# Substitutions in a minibinder against a Sel1 repeat protein

The target was a Sel1 repeat family protein from Chryseobacterium.

Target sequence: MFSCRTDPKNKDRDEFDAALIKKSSDLQLSGEYEALIELNIEYLKKAAKMGYKEGIGLCYLNMAEVNVSAGNYEKALFFSIKQKKI

Starting minibinder: DDDEFDQAERVLELFRFAIEYMVREKFDSRGFFARRLRRVQRKFIEKLERAARRVEDDDDTDEEVRKEARDIARFFRAAVKEELDEIEELLD

This is the structural model for those sequences.
């Protein structure tokens, strides 16, 4: 069926997305979380220059996913007693 | 200490920021951003639930700690579920 990407903004955004995905995949496979953050800061600046607000949001989501991947929630669940947040 | 608990709270804050950003910028609620956000939220919950099961299976862990860990995982799951429901409503 149709992938209609005739709008020039959509072409630029597709190229942005493809490049970010490729570079992020390589770093994610190697567990390079700090480098992933740096990459997404770089792409955040690119998205801002392009006016690509969804690209900006994507970079924030990628960095959130790094925090999800890097977190040790077993330890958090074991030692939250001090805080009594429940 | 409780750095790891702060990590989970930080993730919730990042999710809330992402939802507020999506609403503010009027992103398509069925678009790539919203789908990615829901995927990351579900990954977080899956990881928390896996951690809670490991705590419950650990014979060396005090029963009170097991209960508290389960309650905390329940708290975060409820918080994320509320956020996921909010995104689902935006799809309508």

All structures and effects described here came from computation, and although plausible, they have not been checked by experiment.

## 1. E4K

The predicted effect of E4K, in the binder's first helix, was neutral, and the starting design was kept. Glu4 had formed a salt bridge with target Lys75 and rested against Ala76. Lysine gave up Lys75 but kept Ala76 and reached Phe79, while binder Phe17 left target Tyr60. The salt bridge appeared dispensable.

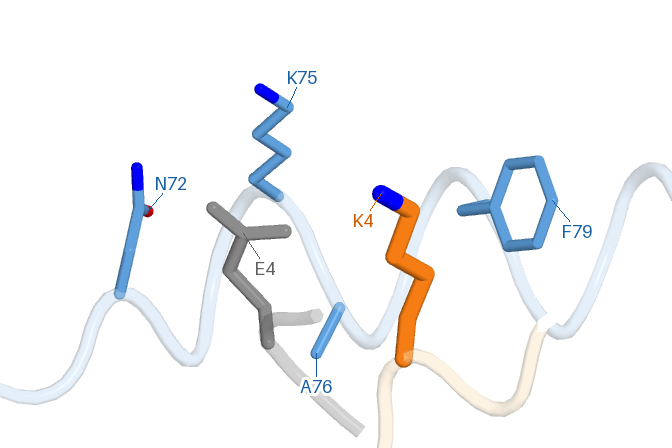
E4K near target Asn72, Lys75, Ala76 and Phe79, with the old side chain in gray, the new one in orange and target residues in blue. Only one of the repeated predictions is pictured each time, with dashes for its possible hydrogen bonds; some don't hold up in repeat predictions, and the text doesn't count them.

## 2. L14N

L14N, also in helix 1, was predicted to stabilize the complex and became the best design so far. Leu14 had lain against target Ala64 and Asn67. Asparagine kept the Ala64 contact and formed a hydrogen bond with Asn67, probably offering that polar amide a better partner than leucine could.

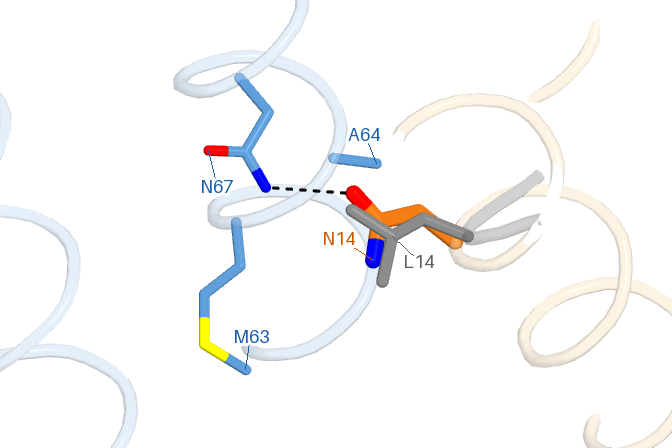
L14N beside target Met63, Ala64 and Asn67.

## 3. L48V

L48V, in helix 2, made no appreciable difference to predicted stability and was not retained. Leu48 had touched target Tyr73, which the shorter valine no longer reliably reached. Other binder residues, including Phe44 and Lys47, also covered that ring and may have made the loss tolerable.

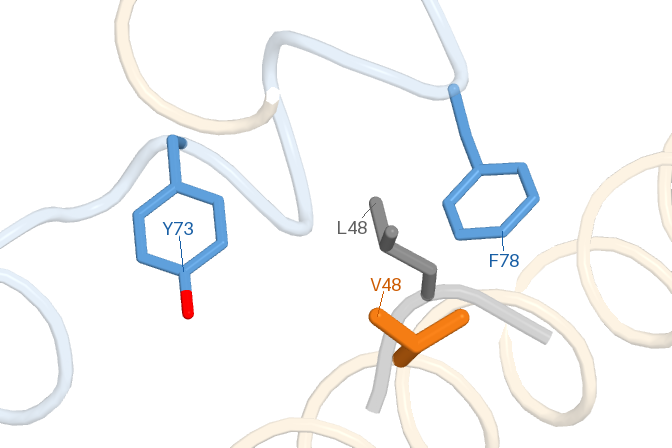
L48V with target Tyr73 and Phe78.

## 4. D1N/F15Y/E25D

Together, D1N/F15Y/E25D had a negative predicted effect and were discarded. Binder position 1 made no lasting contact in either form. In helix 1, Tyr15 only grazed target Ala64, where phenylalanine had nestled, and the shorter Asp25 lost the salt bridge from Glu25 to target Lys53.

Binder Asn14 and Tyr21 also lost their hydrogen bonds, and new contacts from Ala18 and Met22 evidently did not compensate. No single substitution could be assigned the blame.

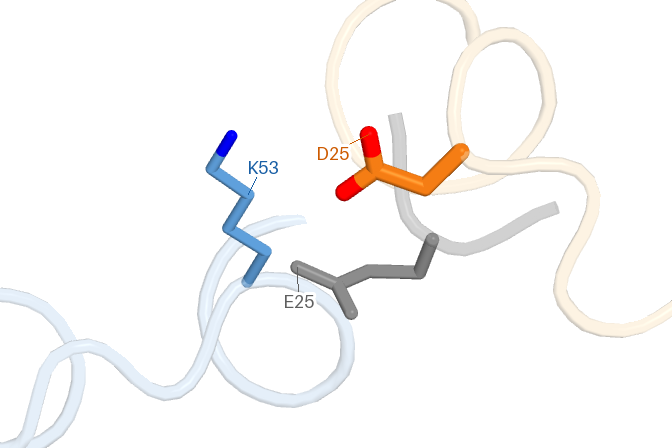
E25D near target Lys53, with the old binder superimposed on the new pose.

## 5. V11I

V11I was predicted to destabilize the complex greatly and was rejected. Val11, in helix 1, had fitted against target Asn67 and Val68. Isoleucine's extra carbon may have crowded this spot, but the variant could not be placed reliably on the target, so the cause remained uncertain.

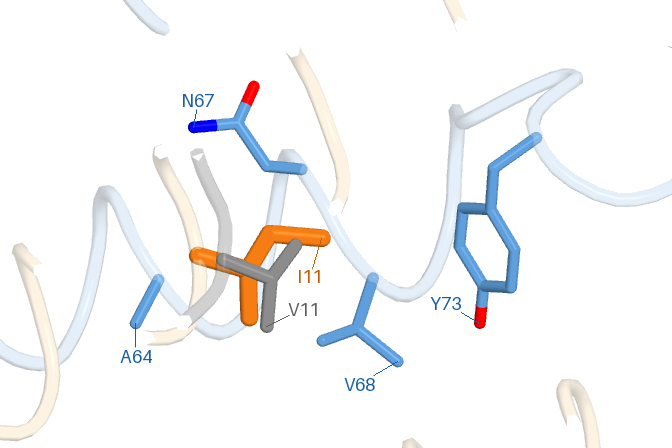
V11I among target Ala64, Asn67, Val68 and Tyr73.

## 6. K47F

For K47F, in helix 2, the predicted effect was strongly negative, and the variant was dropped. Lys47 had lain along target Tyr73 and hydrogen bonded to the backbone of Val68, Ser69 and Gly71, where a target helix ends in a loop. Phenylalanine cannot donate such bonds to exposed carbonyls. That was a likely cause, although no trustworthy binding arrangement emerged to confirm it.

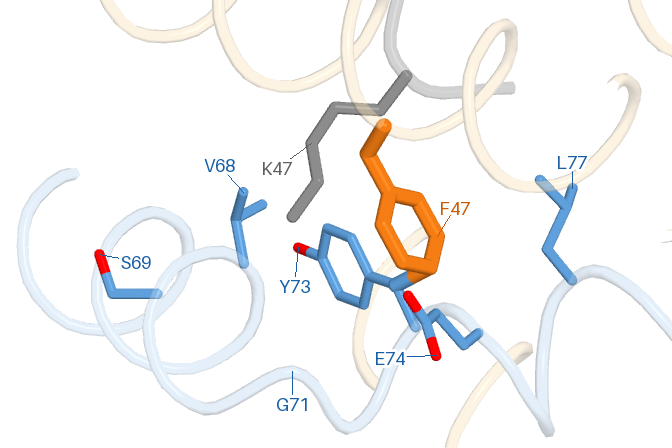
K47F near target Val68, Ser69, Gly71, Tyr73, Glu74 and Leu77.

## 7. F17I

Adding F17I to L14N was predicted to stabilize the complex, making this the best design so far. Both side chains at this helix 1 position touched target Tyr60, and the only contact change was that binder Phe27 left target Glu54. A compact aliphatic group may have suited the tyrosine ring better, but the contacts alone did not explain the gain.

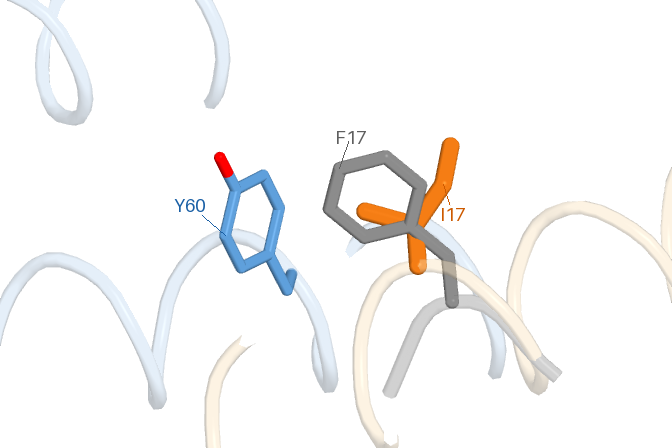
F17I against target Tyr60.

## 8. R54D

A large destabilization was predicted for R54D, in helix 2, and arginine was kept. Binder Arg54 had rested against target Glu74. Aspartate stayed in contact but put a negative charge next to that glutamate, so repulsion probably replaced a favorable pairing of opposite charges.

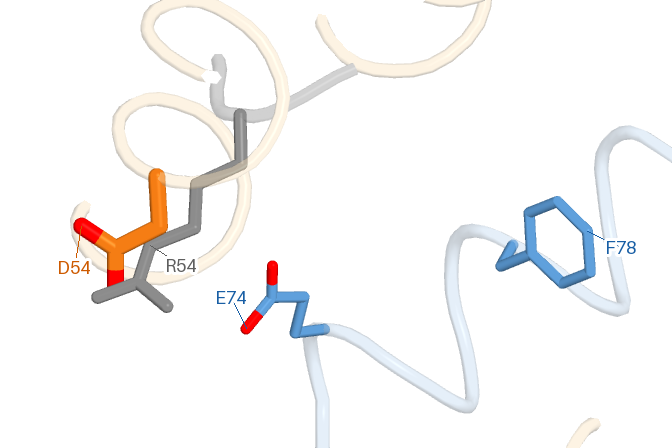
R54D with target Glu74 and Phe78.

## 9. K47F/A52L/D58Y

K47F/A52L/D58Y had a strongly negative predicted effect and was set aside, with no dependable model of the complex. Previously, binder Ala52 in helix 2 had only brushed target Leu77, while Asp58 in the following loop had touched target Phe78 and formed a salt bridge with Lys82. Since K47F alone had been highly unfavorable, the loss of its backbone hydrogen bonds may have sufficed, leaving the other substitutions unresolved.

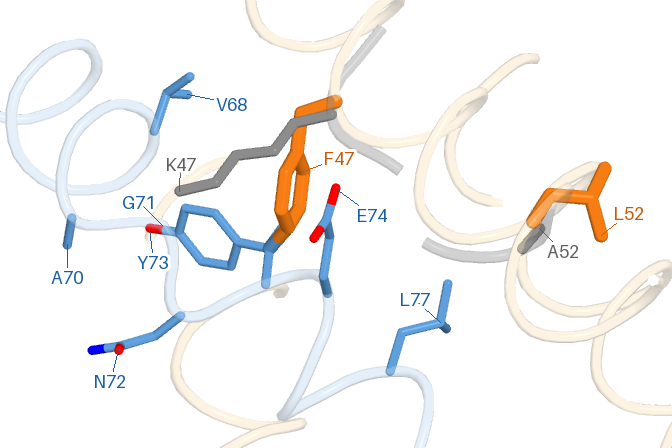
K47F and A52L near target Val68, Ala70, Gly71, Asn72, Tyr73, Glu74 and Leu77.

## 10. V11I

V11I, now made in the L14N/F17I background, was again predicted to destabilize the complex severely and was not adopted. Ile11 kept valine's contacts with target Asn67 and Val68 and added Tyr73. However, binder Lys43 lost its hydrogen bond to target Ser69, and Lys47 lost its bond to the Gly71 backbone. The added bulk seemed to gain local contact at the expense of neighboring polar interactions.

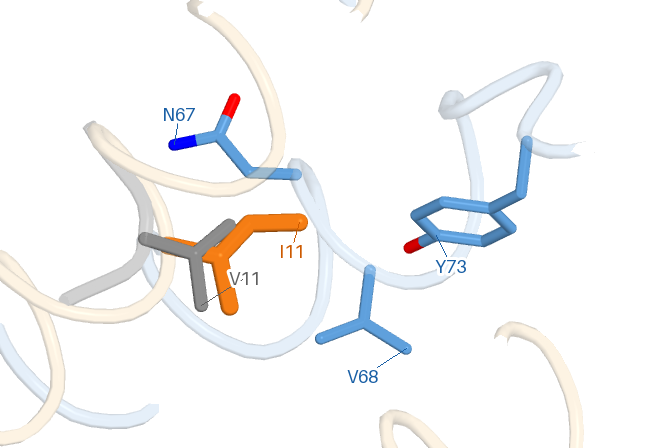
V11I beside target Asn67, Val68 and Tyr73.

## 11. F15L

The predicted effect of F15L, in helix 1, was sharply negative, so phenylalanine stayed. Leucine still touched target Ala64, but the hydrogen bonds from binder Asn14 to target Asn67 and from Tyr21 to the Lys53 backbone disappeared. Binder Ala18 newly met target Tyr60 and Leu61, suggesting a shifted helix. Tyr15 had accompanied similar changes in variant 4, so the exact shape of phenylalanine may have mattered.

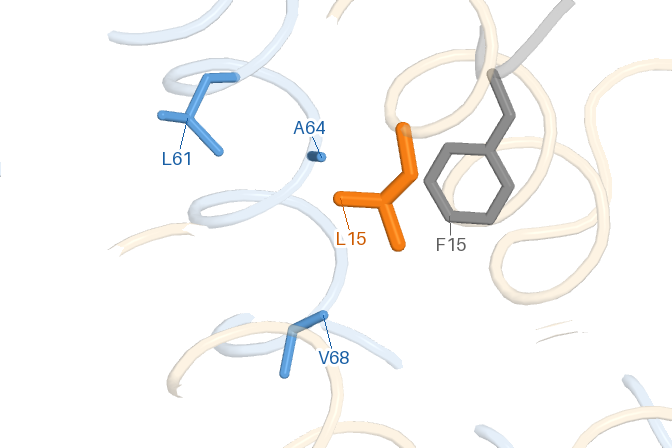
F15L with target Leu61, Ala64 and Val68.

## 12. Y21H

Y21H was predicted to destabilize the complex substantially and was discarded. Tyr21, in helix 1, had touched target Lys53, Ile56, Gly57 and Tyr60 and hydrogen bonded to the Lys53 backbone. Histidine retained only Ile56 and Gly57, and binder Asn14 and Lys43 lost hydrogen bonds too. The smaller, more polar ring was probably a poor cover for this largely hydrophobic patch.

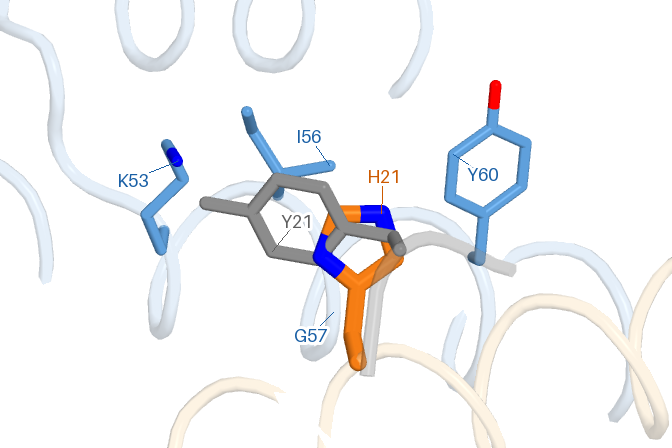
Y21H near target Lys53, Ile56, Gly57 and Tyr60.

## 13. L37I

With L37I, in helix 2, the predicted effect was negative, and leucine was retained. Both isomers touched target Leu61, but binder Val40 lost contact with target Ala64, as did Glu4 with Ala76. Isoleucine branches closer to the backbone, which may have disturbed how the helix sat.

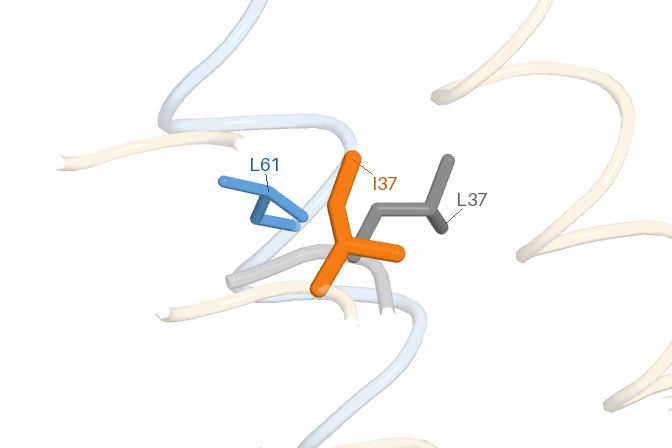
L37I against target Leu61.

## 14. A51K

A51K, further along helix 2, was rejected with a large predicted loss of stability. Ala51 had sat against target Tyr73 and Glu74. Lysine kept only Glu74 and formed no salt bridge despite the opposite charge, while binder Lys43 lost target Val68 and Ser69. The site probably lacked room for a long side chain.

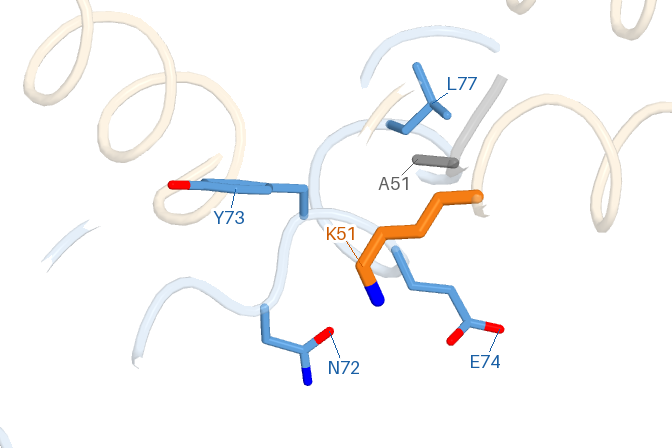
A51K among target Asn72, Tyr73, Glu74 and Leu77.

## 15. E4Q/V55I/D58L

The combination E4Q/V55I/D58L was predicted to destabilize the complex and was not carried forward. Binder Gln4 lost the contact with target Ala76. Ile55, in helix 2, added target Leu77 to valine's Phe78 contact. Leu58 only skimmed target Glu74 and Phe78, abandoning aspartate's salt bridge with Lys82.

Binder Gln7 and Asn14 also lost hydrogen bonds. The polar losses may have outweighed the added nonpolar contact, though individual contributions could not be separated.

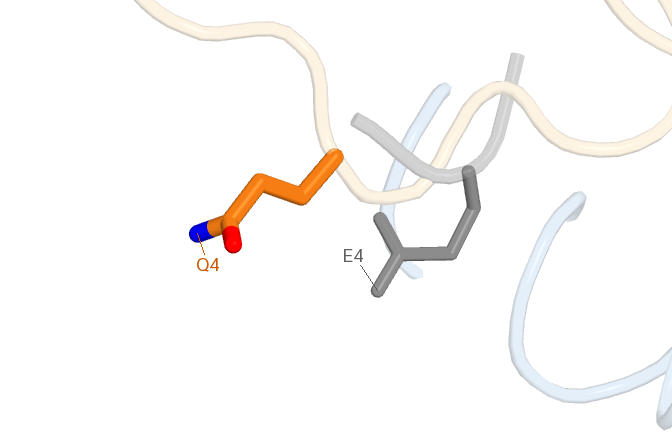
E4Q, with the old binder superimposed on the new pose and no target residue near enough to draw.

## 16. Q7R/Y21L/D28E

Q7R/Y21L/D28E had a positive predicted effect and became the best design so far. In helix 1, Gln7 had hydrogen bonded to the backbone of target Asn72. Arg7 instead bonded to Asn67 and lay against it and Ala70. Binder Glu4 took up a bond to the Asn72 backbone, while Asn14 lost its bond to Asn67.

Leu21 gave up tyrosine's bond to target Lys53 but, unlike histidine, kept both Ile56 and Tyr60, suggesting that hydrophobic coverage mattered more than that bond. In the binder's loop, Glu28 made a backbone hydrogen bond to target Glu54, where Asp28 had made no lasting contact. The gain could be credited only to the whole set.

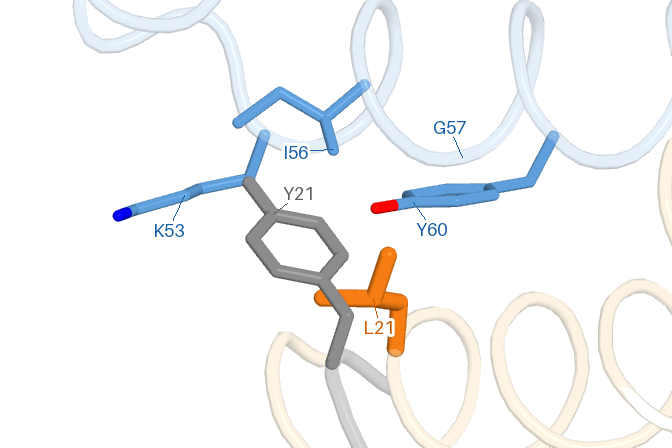
Y21L with target Lys53, Ile56, Gly57 and Tyr60.

## 17. A51G

A51G left predicted stability essentially unchanged, and alanine was kept. Glycine lost the contact with target Tyr73 and only lightly touched Glu74 and Leu77. Considered alongside A51K, this suggested that a small size mattered more here than alanine's own contacts.

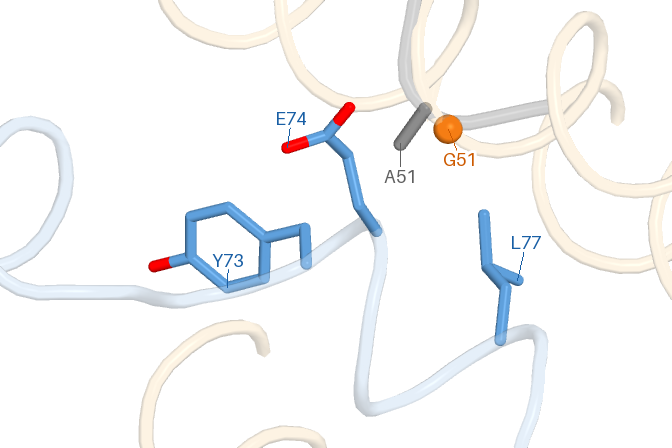
A51G near target Tyr73, Glu74 and Leu77.

## 18. L12R

The predicted effect of L12R, in helix 1, was strongly negative, and it was dropped. Neither side chain consistently touched the target, so the contacts offered no explanation. Putting a charge in place of leucine may have disrupted the binder's own hydrophobic packing.

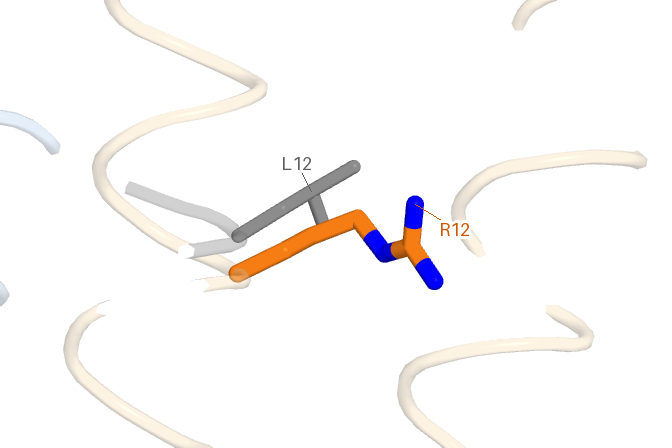
L12R, with no target residue near enough to draw.

## 19. D92N

D92N, at the binder's C-terminus, was predicted to be neutral and was not retained. Neither residue engaged the target, which probably explained why removing the charge mattered little. Binder Val55 lost contact with target Leu77 at no evident cost.

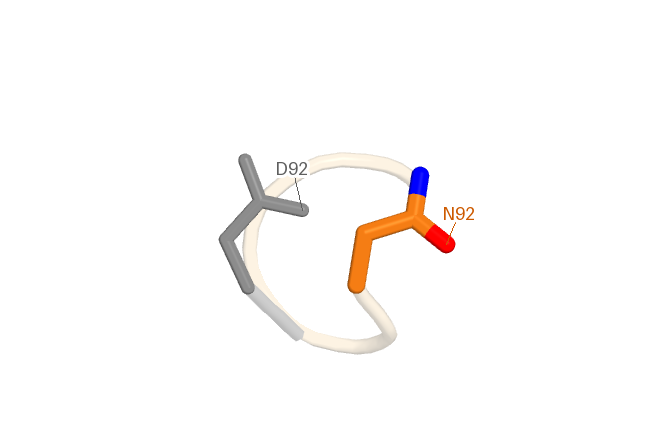
D92N, with no target residue close enough to show.

## The final design and what the target favors

The best design overall was variant 16, carrying Q7R/L14N/F17I/Y21L/D28E. It was predicted to form a much more stable complex than the starting design, with a confidently modelled interface.

Final sequence: DDDEFDRAERVLENFRIAIELMVREKFESRGFFARRLRRVQRKFIEKLERAARRVEDDDDTDEEVRKEARDIARFFRAAVKEELDEIEELLD

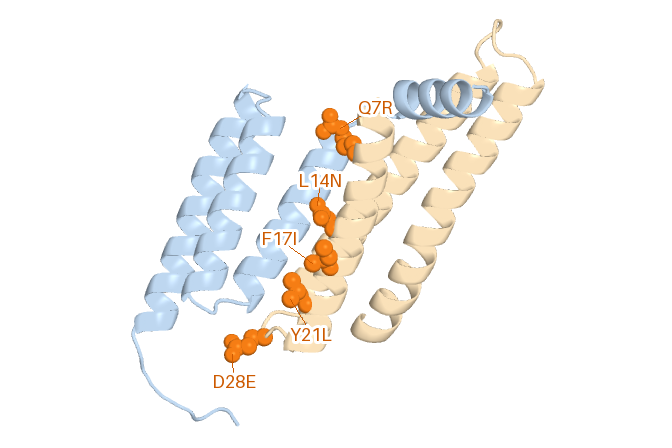
The final complex, with the target in pale blue, the binder in pale orange and the side chains that differ from the start as orange spheres.

The predictions favored closely fitted hydrophobic side chains along the target helix from Ile56 to Val68. These were binder Val11 against Asn67 and Val68, Phe15 against Ala64, Ile17 against Tyr60 and Leu37 against Leu61. Leu21 covered Ile56 and Tyr60, although it was tested only in combination. Binder position 51, facing target Tyr73 and Glu74, favored a small residue.

At polar sites, the predictions favored binder Lys47 for the target backbone at Val68, Ser69 and Gly71, and Arg54 opposite target Glu74. Target Asn67 appeared to prefer a hydrogen-bonding partner, supplied first by binder Asn14 and finally by Arg7. Binder positions 4, 48 and 92 tolerated the single substitutions tried.

The predictions argued against extra bulk at binder positions 11 and 51, histidine at 21, phenylalanine at 47, a negative charge at 54, and arginine at 12, even though it lay outside the interface. Seemingly conservative exchanges at 11, 15 and 37 were also unfavorable, suggesting that this surface required the right side-chain shape as well as hydrophobicity.